# Substitutions in a minibinder against a TusA family sulfurtransferase

The target was a sulfurtransferase TusA family protein from a Deltaproteobacteria bacterium.

Target sequence: MNPPDETLDLTGVPCPQNAARTLMLLARMDSGEVLELIIDDGEPISLVPESIEDEGHEILSQEQLPDGRWRLRVQVD

Starting binder sequence: MSELKKAIRKAIEGEEHNEESIKEMMEVLKMALKLVEDKYHVLFLEEAVKSAGEILKEGNEKHFEKAIKVIKRYLKLLLDSLN

Computed backbone of the complex, before any changes:
Amino acid sequence: MNPPDETLDLTGVPCPQNAARTLMLLARMDSGEVLELIIDDGEPISLVPESIEDEGHEILSQEQLPDGRWRLRVQVD
Amino acid sequence: MSELKKAIRKAIEGEEHNEESIKEMMEVLKMALKLVEDKYHVLFLEEAVKSAGEILKEGNEKHFEKAIKVIKRYLKLLLDSLN
């Protein structure tokens, strides 16, 4: 698996701040680049993926880590 | 409140994607922070202001258009919530 072009660790960051940070970082990336994102279980994994897709980006994978957090890989539109 | 709505509409209608456009959007976001009491909006506005400042600090003009798109999408939602 190729390394991501950017990483963002949002552990402990609540909604909607986590979505805002994600969308603004994606806006600073070029089309086709990949962001690896860490978010908490619960409300973040319920809402952040929806915000990413609503903005037009593609979620390549969603993997739950052993500690319960989620790793997302997002391809920039 | 009517001044905030006017400022938001002007920012949404802008067509330029330069440093001045982001600065103008920051001013609108800061104005909204003074007037909006809804907690979800306040939290989003605080992050949007911070992120816009980071984009200006970087100065990479090819990313301004995407950042402006994100801010405009949010401003449209905010304007609708004020009506």

All structures and binding effects were predicted computationally rather than measured.

## 1. S2->E

Binder S2, in helix 1, had no stable target contact. S2->E produced essentially unaltered predicted binding and was not retained. The glutamate also lay away from the target, which probably explained the indifference to its charge.

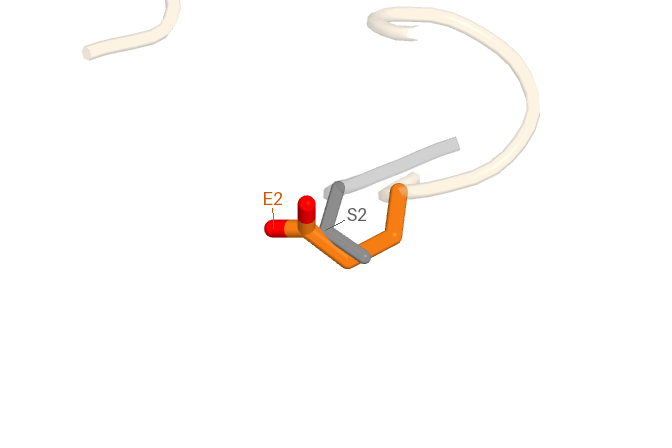
S2->E, with the old side chain gray and the new one orange; target residues, blue in close-ups, are too distant to appear. These views use one predicted model apiece and draw its polar contacts as dashes; only those that persist from model to model count as bonds in the text.

## 2. F44->I + E47->Y + R73->V

In binder helix 3, F44 rested on target A20 and E47 had no steady partner; R73, in helix 4, formed a salt bridge with target E55. On this prediction, the substitutions weakened binding, and they were discarded. No reliable pose emerged to show which was responsible.

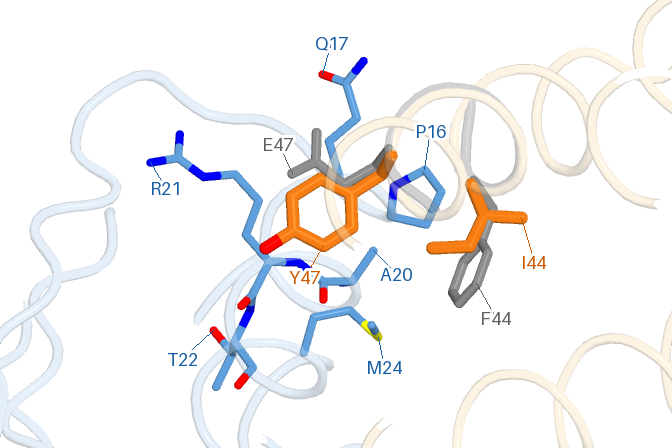
F44->I + E47->Y overlaid on the parent pose, near target Q17, A20 and R21.

## 3. E54->Y + H63->I + A67->I

Binder E54 (helix 3) paired with target R28. In helix 4, H63 lay against target R28 and hydrogen-bonded to D30, while binder A67 grazed target M24 and A27. Against the parent sequence, the variant was predicted to be a poorer binder and was dropped. Its placement was uncertain, but it may have suffered from losing polar partners for charged target residues.

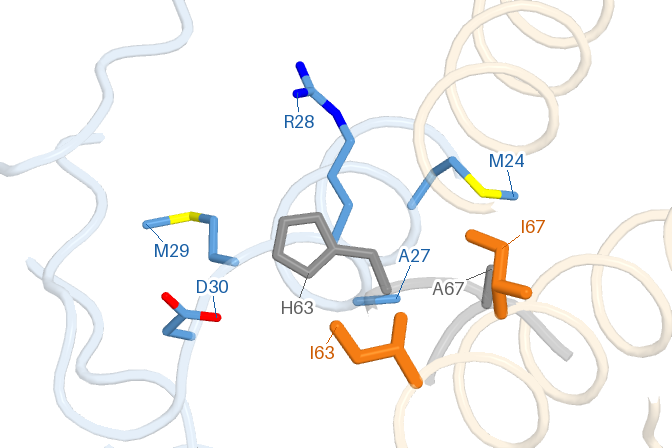
H63->I + A67->I beside target M24, A27, R28 and D30.

## 4. R73->H

This step changed only binder R73, the salt-bridge partner of target E55. Predicted engagement of the target persisted about unchanged, and the parent sequence was kept. H73 made no lasting contact, suggesting that the bridge contributed little, as is common for ion pairs exposed to water.

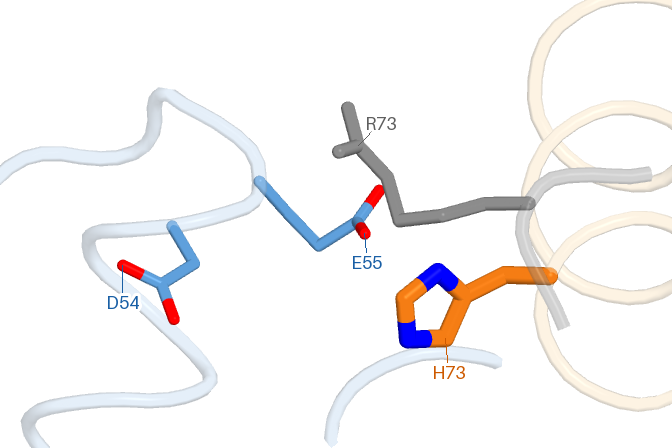
R73->H near target D54 and E55.

## 5. V70->N

Binder V70, in helix 4, packed against target L23 and M24. With V70->N, the modelled binder appeared to bind less tightly, so valine stayed. No dependable pose was obtained; a polar amide probably suited these hydrophobic neighbours poorly, since their side chains offer little to replace its hydrogen bonds with water.

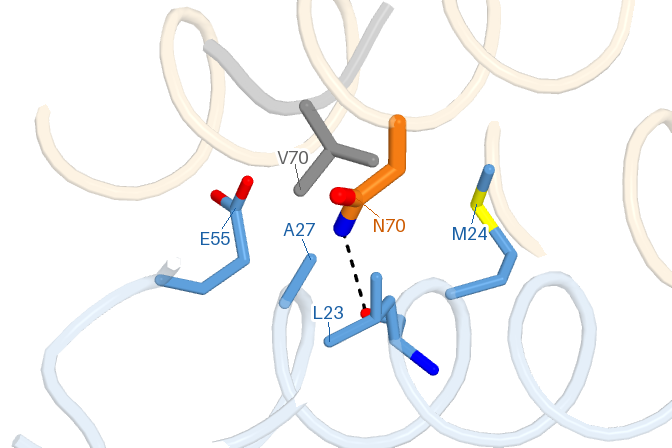
V70->N beside target L23 and M24.

## 6. L43->I + K62->Y + K66->Y

Binder L43 (helix 3) had no consistent contact; in helix 4, K62 paired with target D30 and K66 leaned on target A27. Following the substitutions, the complex was predicted to be less stable, and none was kept. The variant could not be placed confidently, leaving the cause unresolved.

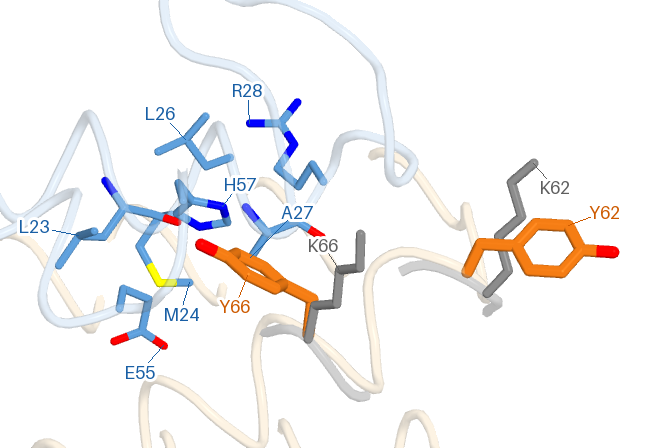
K62->Y + K66->Y overlaid on the parent pose, near target L26, A27 and R28.

## 7. S51->G

Binder S51, in helix 3, sat against target M24. S51->G produced much tighter predicted binding, and the variant became the parent sequence. Glycine only brushed M24, but binder E47 gained packing against target Q17, and binder K66 a hydrogen bond to target S31. Although glycine usually destabilizes helices, removing a polar side chain here may have let the helix settle better over the methionine.

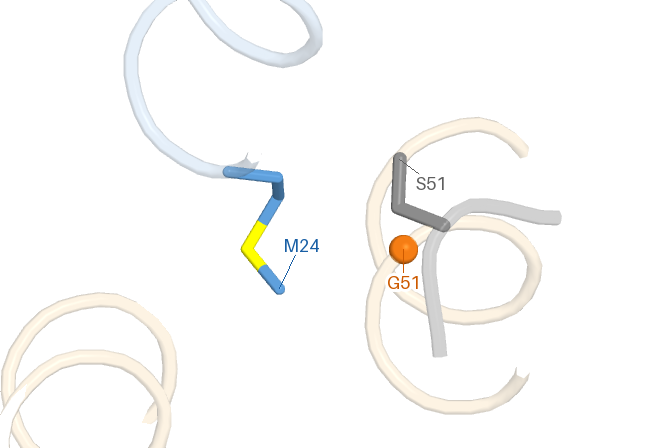
S51->G opposite target M24.

## 8. L43->M + G51->L + K66->E

Binder L43 now touched target P16 and Q17, and G51 skimmed target M24. Binder K66 contacted target A27 and hydrogen-bonded to target S31 and the M29 and D77 backbones. On this prediction, the substitutions made binding far weaker, and they were rejected. No trustworthy pose resulted. Leucine may have crowded M24, and glutamate cannot donate hydrogen bonds as lysine does, but neither effect was isolated.

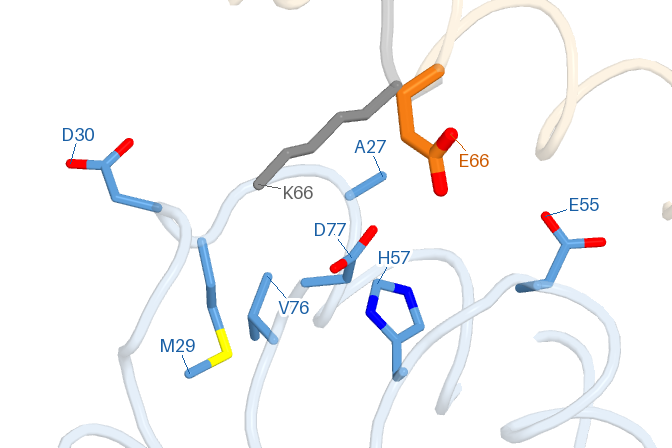
K66->E near target A27, M29, D30 and D77.

## 9. I55->L + H63->Q + R73->K

Binder I55 (helix 3) touched target R28, H63 engaged target R28, M29 and D30, and R73 paired with target E55. The variant was predicted to be a poorer binder than the parent sequence, which was retained. The new residues kept similar partners, but the pose shifted: binder Y40 and L43 left target P16, and Y40 moved to target P14 and Q17. These conservative substitutions may thus have disturbed distant packing.

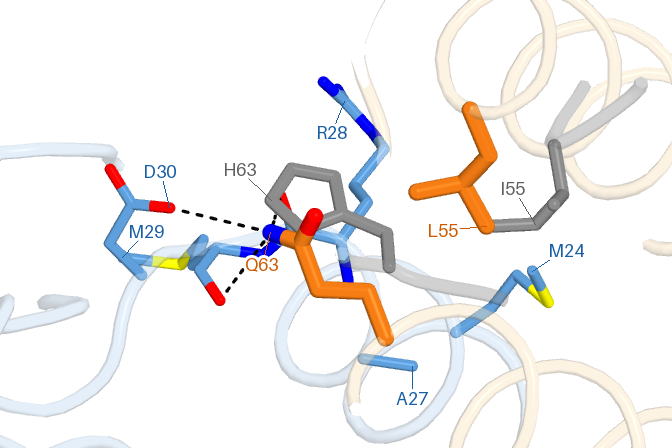
I55->L + H63->Q around target R28, M29 and D30.

## 10. Y40->E + G51->E + I55->L

Along binder helix 3, Y40 met target P16, G51 lightly touched target M24, and I55 met target R28. Predicted engagement waned sharply, and the variant was set aside. Its binding mode was uncertain; a larger, charged residue facing hydrophobic M24 was one plausible cause.

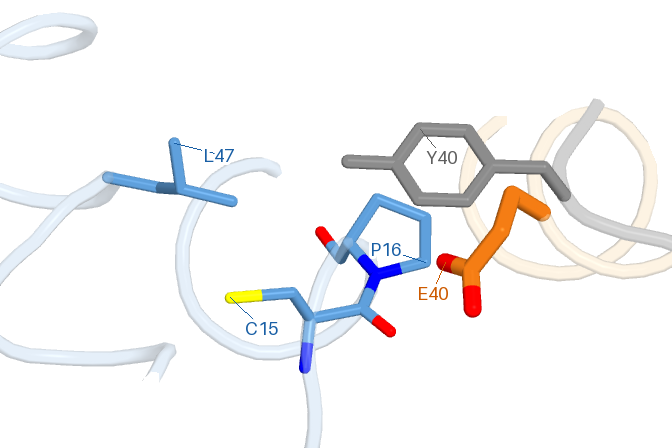
Y40->E overlaid on the parent pose, near target C15, P16 and L47.

## 11. L43->T + K69->R + R73->Y

Binder L43 packed against target P16 and Q17; in helix 4, K69 scarcely reached target E55, the partner of binder R73. With these substitutions, the binder appeared to bind less tightly in the model, and they were not adopted. R69 took over the salt bridge and Y73 met target A20 and L23, but T43 only grazed Q17. Binder F44 and E47 also lost target A20, suggesting that losses along helix 3 outweighed gains along helix 4.

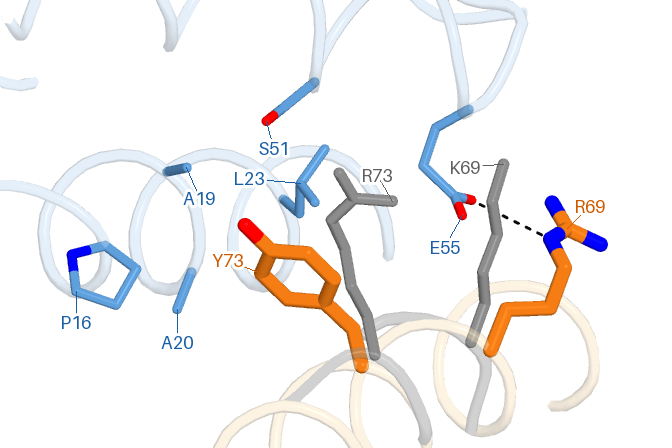
K69->R + R73->Y near target A20, L23 and E55, with the parent binder overlaid on the new pose.

## 12. N18->D + Y40->S + E46->I

Binder Y40 rested on target P16, whereas binder N18 (a loop) and E46 (helix 3) had no regular contacts. Following the substitutions, the predicted complex was far more stable, and this variant became the parent sequence. S40 made only glancing contact with P16, while binder F44 gained target A19 and L23, and binder A48 gained target M24. Hydrogen bonds to target D30 and S31 were lost. A smaller residue 40 may have allowed closer hydrophobic packing, although no substitution could be credited individually.

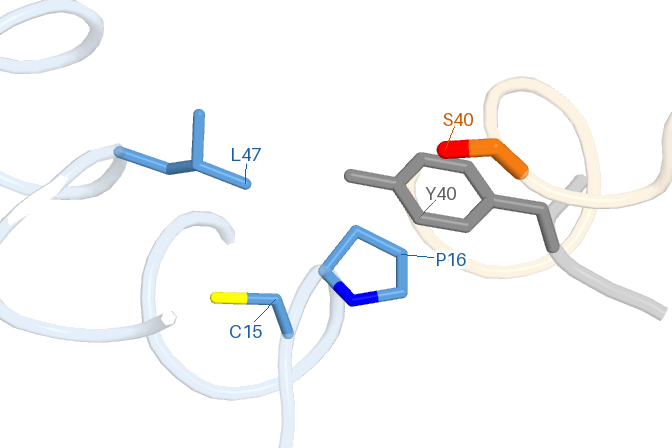
Y40->S beside target C15, P16 and L47.

## 13. F44->M + H63->Q + V70->W

Binder F44 covered target P16, A19, A20 and L23. H63 lay against target R28 and hydrogen-bonded to its backbone, and binder V70 touched target L23, M24 and E55. The combination produced much weaker predicted binding and was discarded. No convincing pose was found; losing the phenyl ring or forcing tryptophan into a valine-sized space could have disrupted the hydrophobic interface.

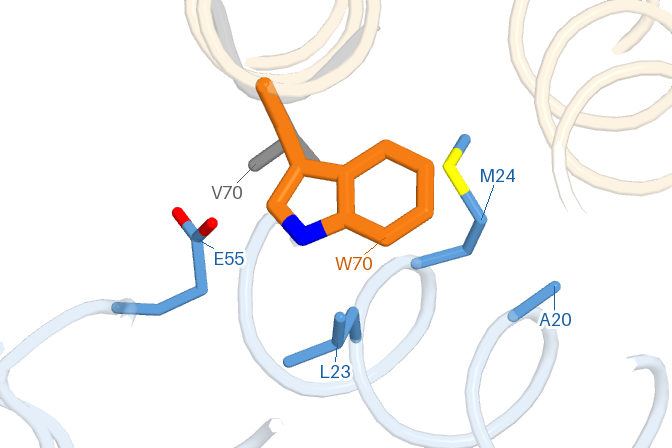
V70->W among target A20, L23, M24 and E55.

## 14. I55->L + H63->N + V70->L

Binder I55 and H63 both contacted target R28, while V70 met target L23, M24 and E55. On this prediction, binding became weaker, so the parent sequence stood. L70 kept L23 and M24, but L55 hardly reached R28, N63 lacked the backbone hydrogen bond, and binder E58 lost its salt bridge to R28. A looser hold on that arginine was a likely contributor.

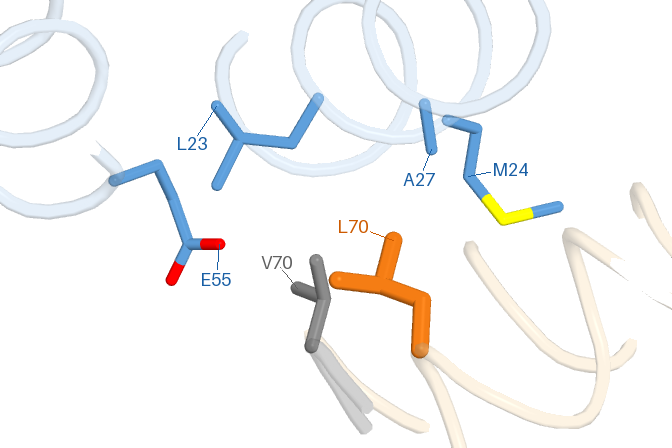
V70->L beside target L23, M24 and E55.

## 15. H63->W

Binder H63 contacted target R28 through packing and a backbone hydrogen bond. Against the parent sequence, H63->W was predicted to leave binding about unchanged, and it was not carried forward. Tryptophan preserved both interactions, suggesting room for a larger ring that can also donate a hydrogen bond.

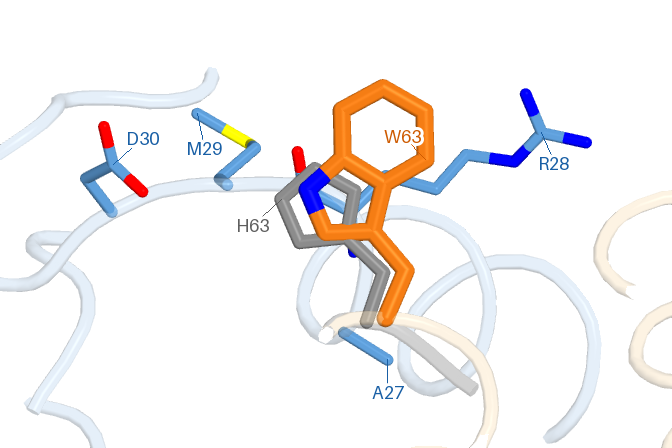
H63->W beside target A27, R28, M29 and D30.

## 16. E65->K

Binder E65, in helix 4, had no persistent target contact. Predicted engagement remained about the same, and the substitution was not kept. K65 also made no contact, which probably explained why charge reversal mattered little despite minor packing changes elsewhere.

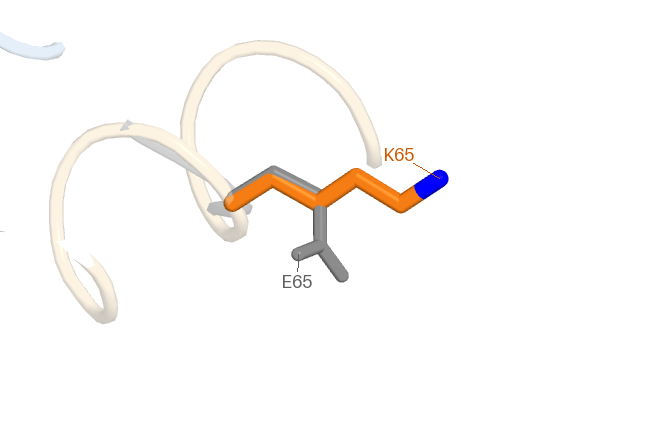
E65->K, with no target residue near enough to be drawn.

## 17. G51->Q + E58->D + V70->H

Binder G51 brushed target M24, E58 (helix 3) paired with target R28, and V70 contacted target L23, M24 and E55. With these substitutions, the modelled binder appeared to bind less tightly, and they were dropped. Q51 reached target R21 and M24, but the shorter D58 lost the salt bridge and H70 exchanged valine's partners for target A27. The added contact at position 51 apparently did not compensate.

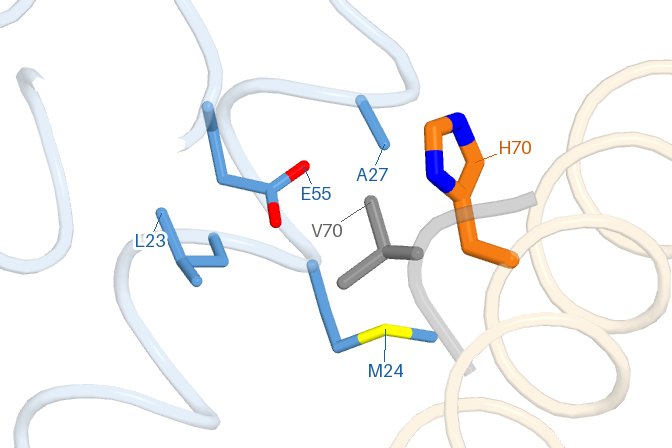
V70->H near target L23, M24, A27 and E55.

## Final design and target preferences

The best design, from step 12, carried N18->D + Y40->S + E46->I + S51->G. It had a confidently modelled interface and was predicted to bind far better than the starting binder.

Final binder sequence: MSELKKAIRKAIEGEEHDEESIKEMMEVLKMALKLVEDKSHVLFLIEAVKGAGEILKEGNEKHFEKAIKVIKRYLKLLLDSLN

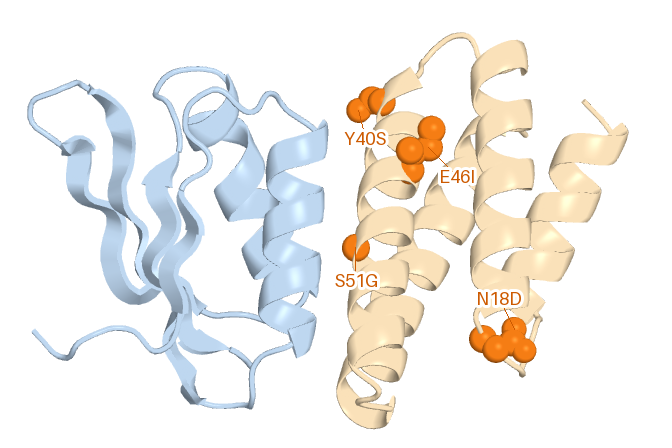
The final complex, with the target pale blue, the binder pale orange and side chains differing from the start as orange spheres.

The predictions favored close hydrophobic packing of binder helices 3 and 4 against target P16, A19, A20, L23 and M24. Binder L43, aromatic F44 and Y74, compact V70, and small A48 and A67 supplied it. Glycine at binder position 51, opposite target M24, gave the only gain traceable to a single substitution; serine at position 40 was favored only as part of a combination.

Around this patch, binder I55, E58 and H63 held target R28, with either histidine or tryptophan serving at position 63. Binder E47 paired with target R21, and binder K66 hydrogen-bonded to the target backbone, whereas the bridge from binder R73 to target E55 appeared dispensable in the starting design. The predictions argued against polar asparagine at binder position 70. Less directly, because the substitutions came in groups, they also argued against enlarging binder residues 51 or 70, replacing F44 or K66, or loosening the contacts around target R28.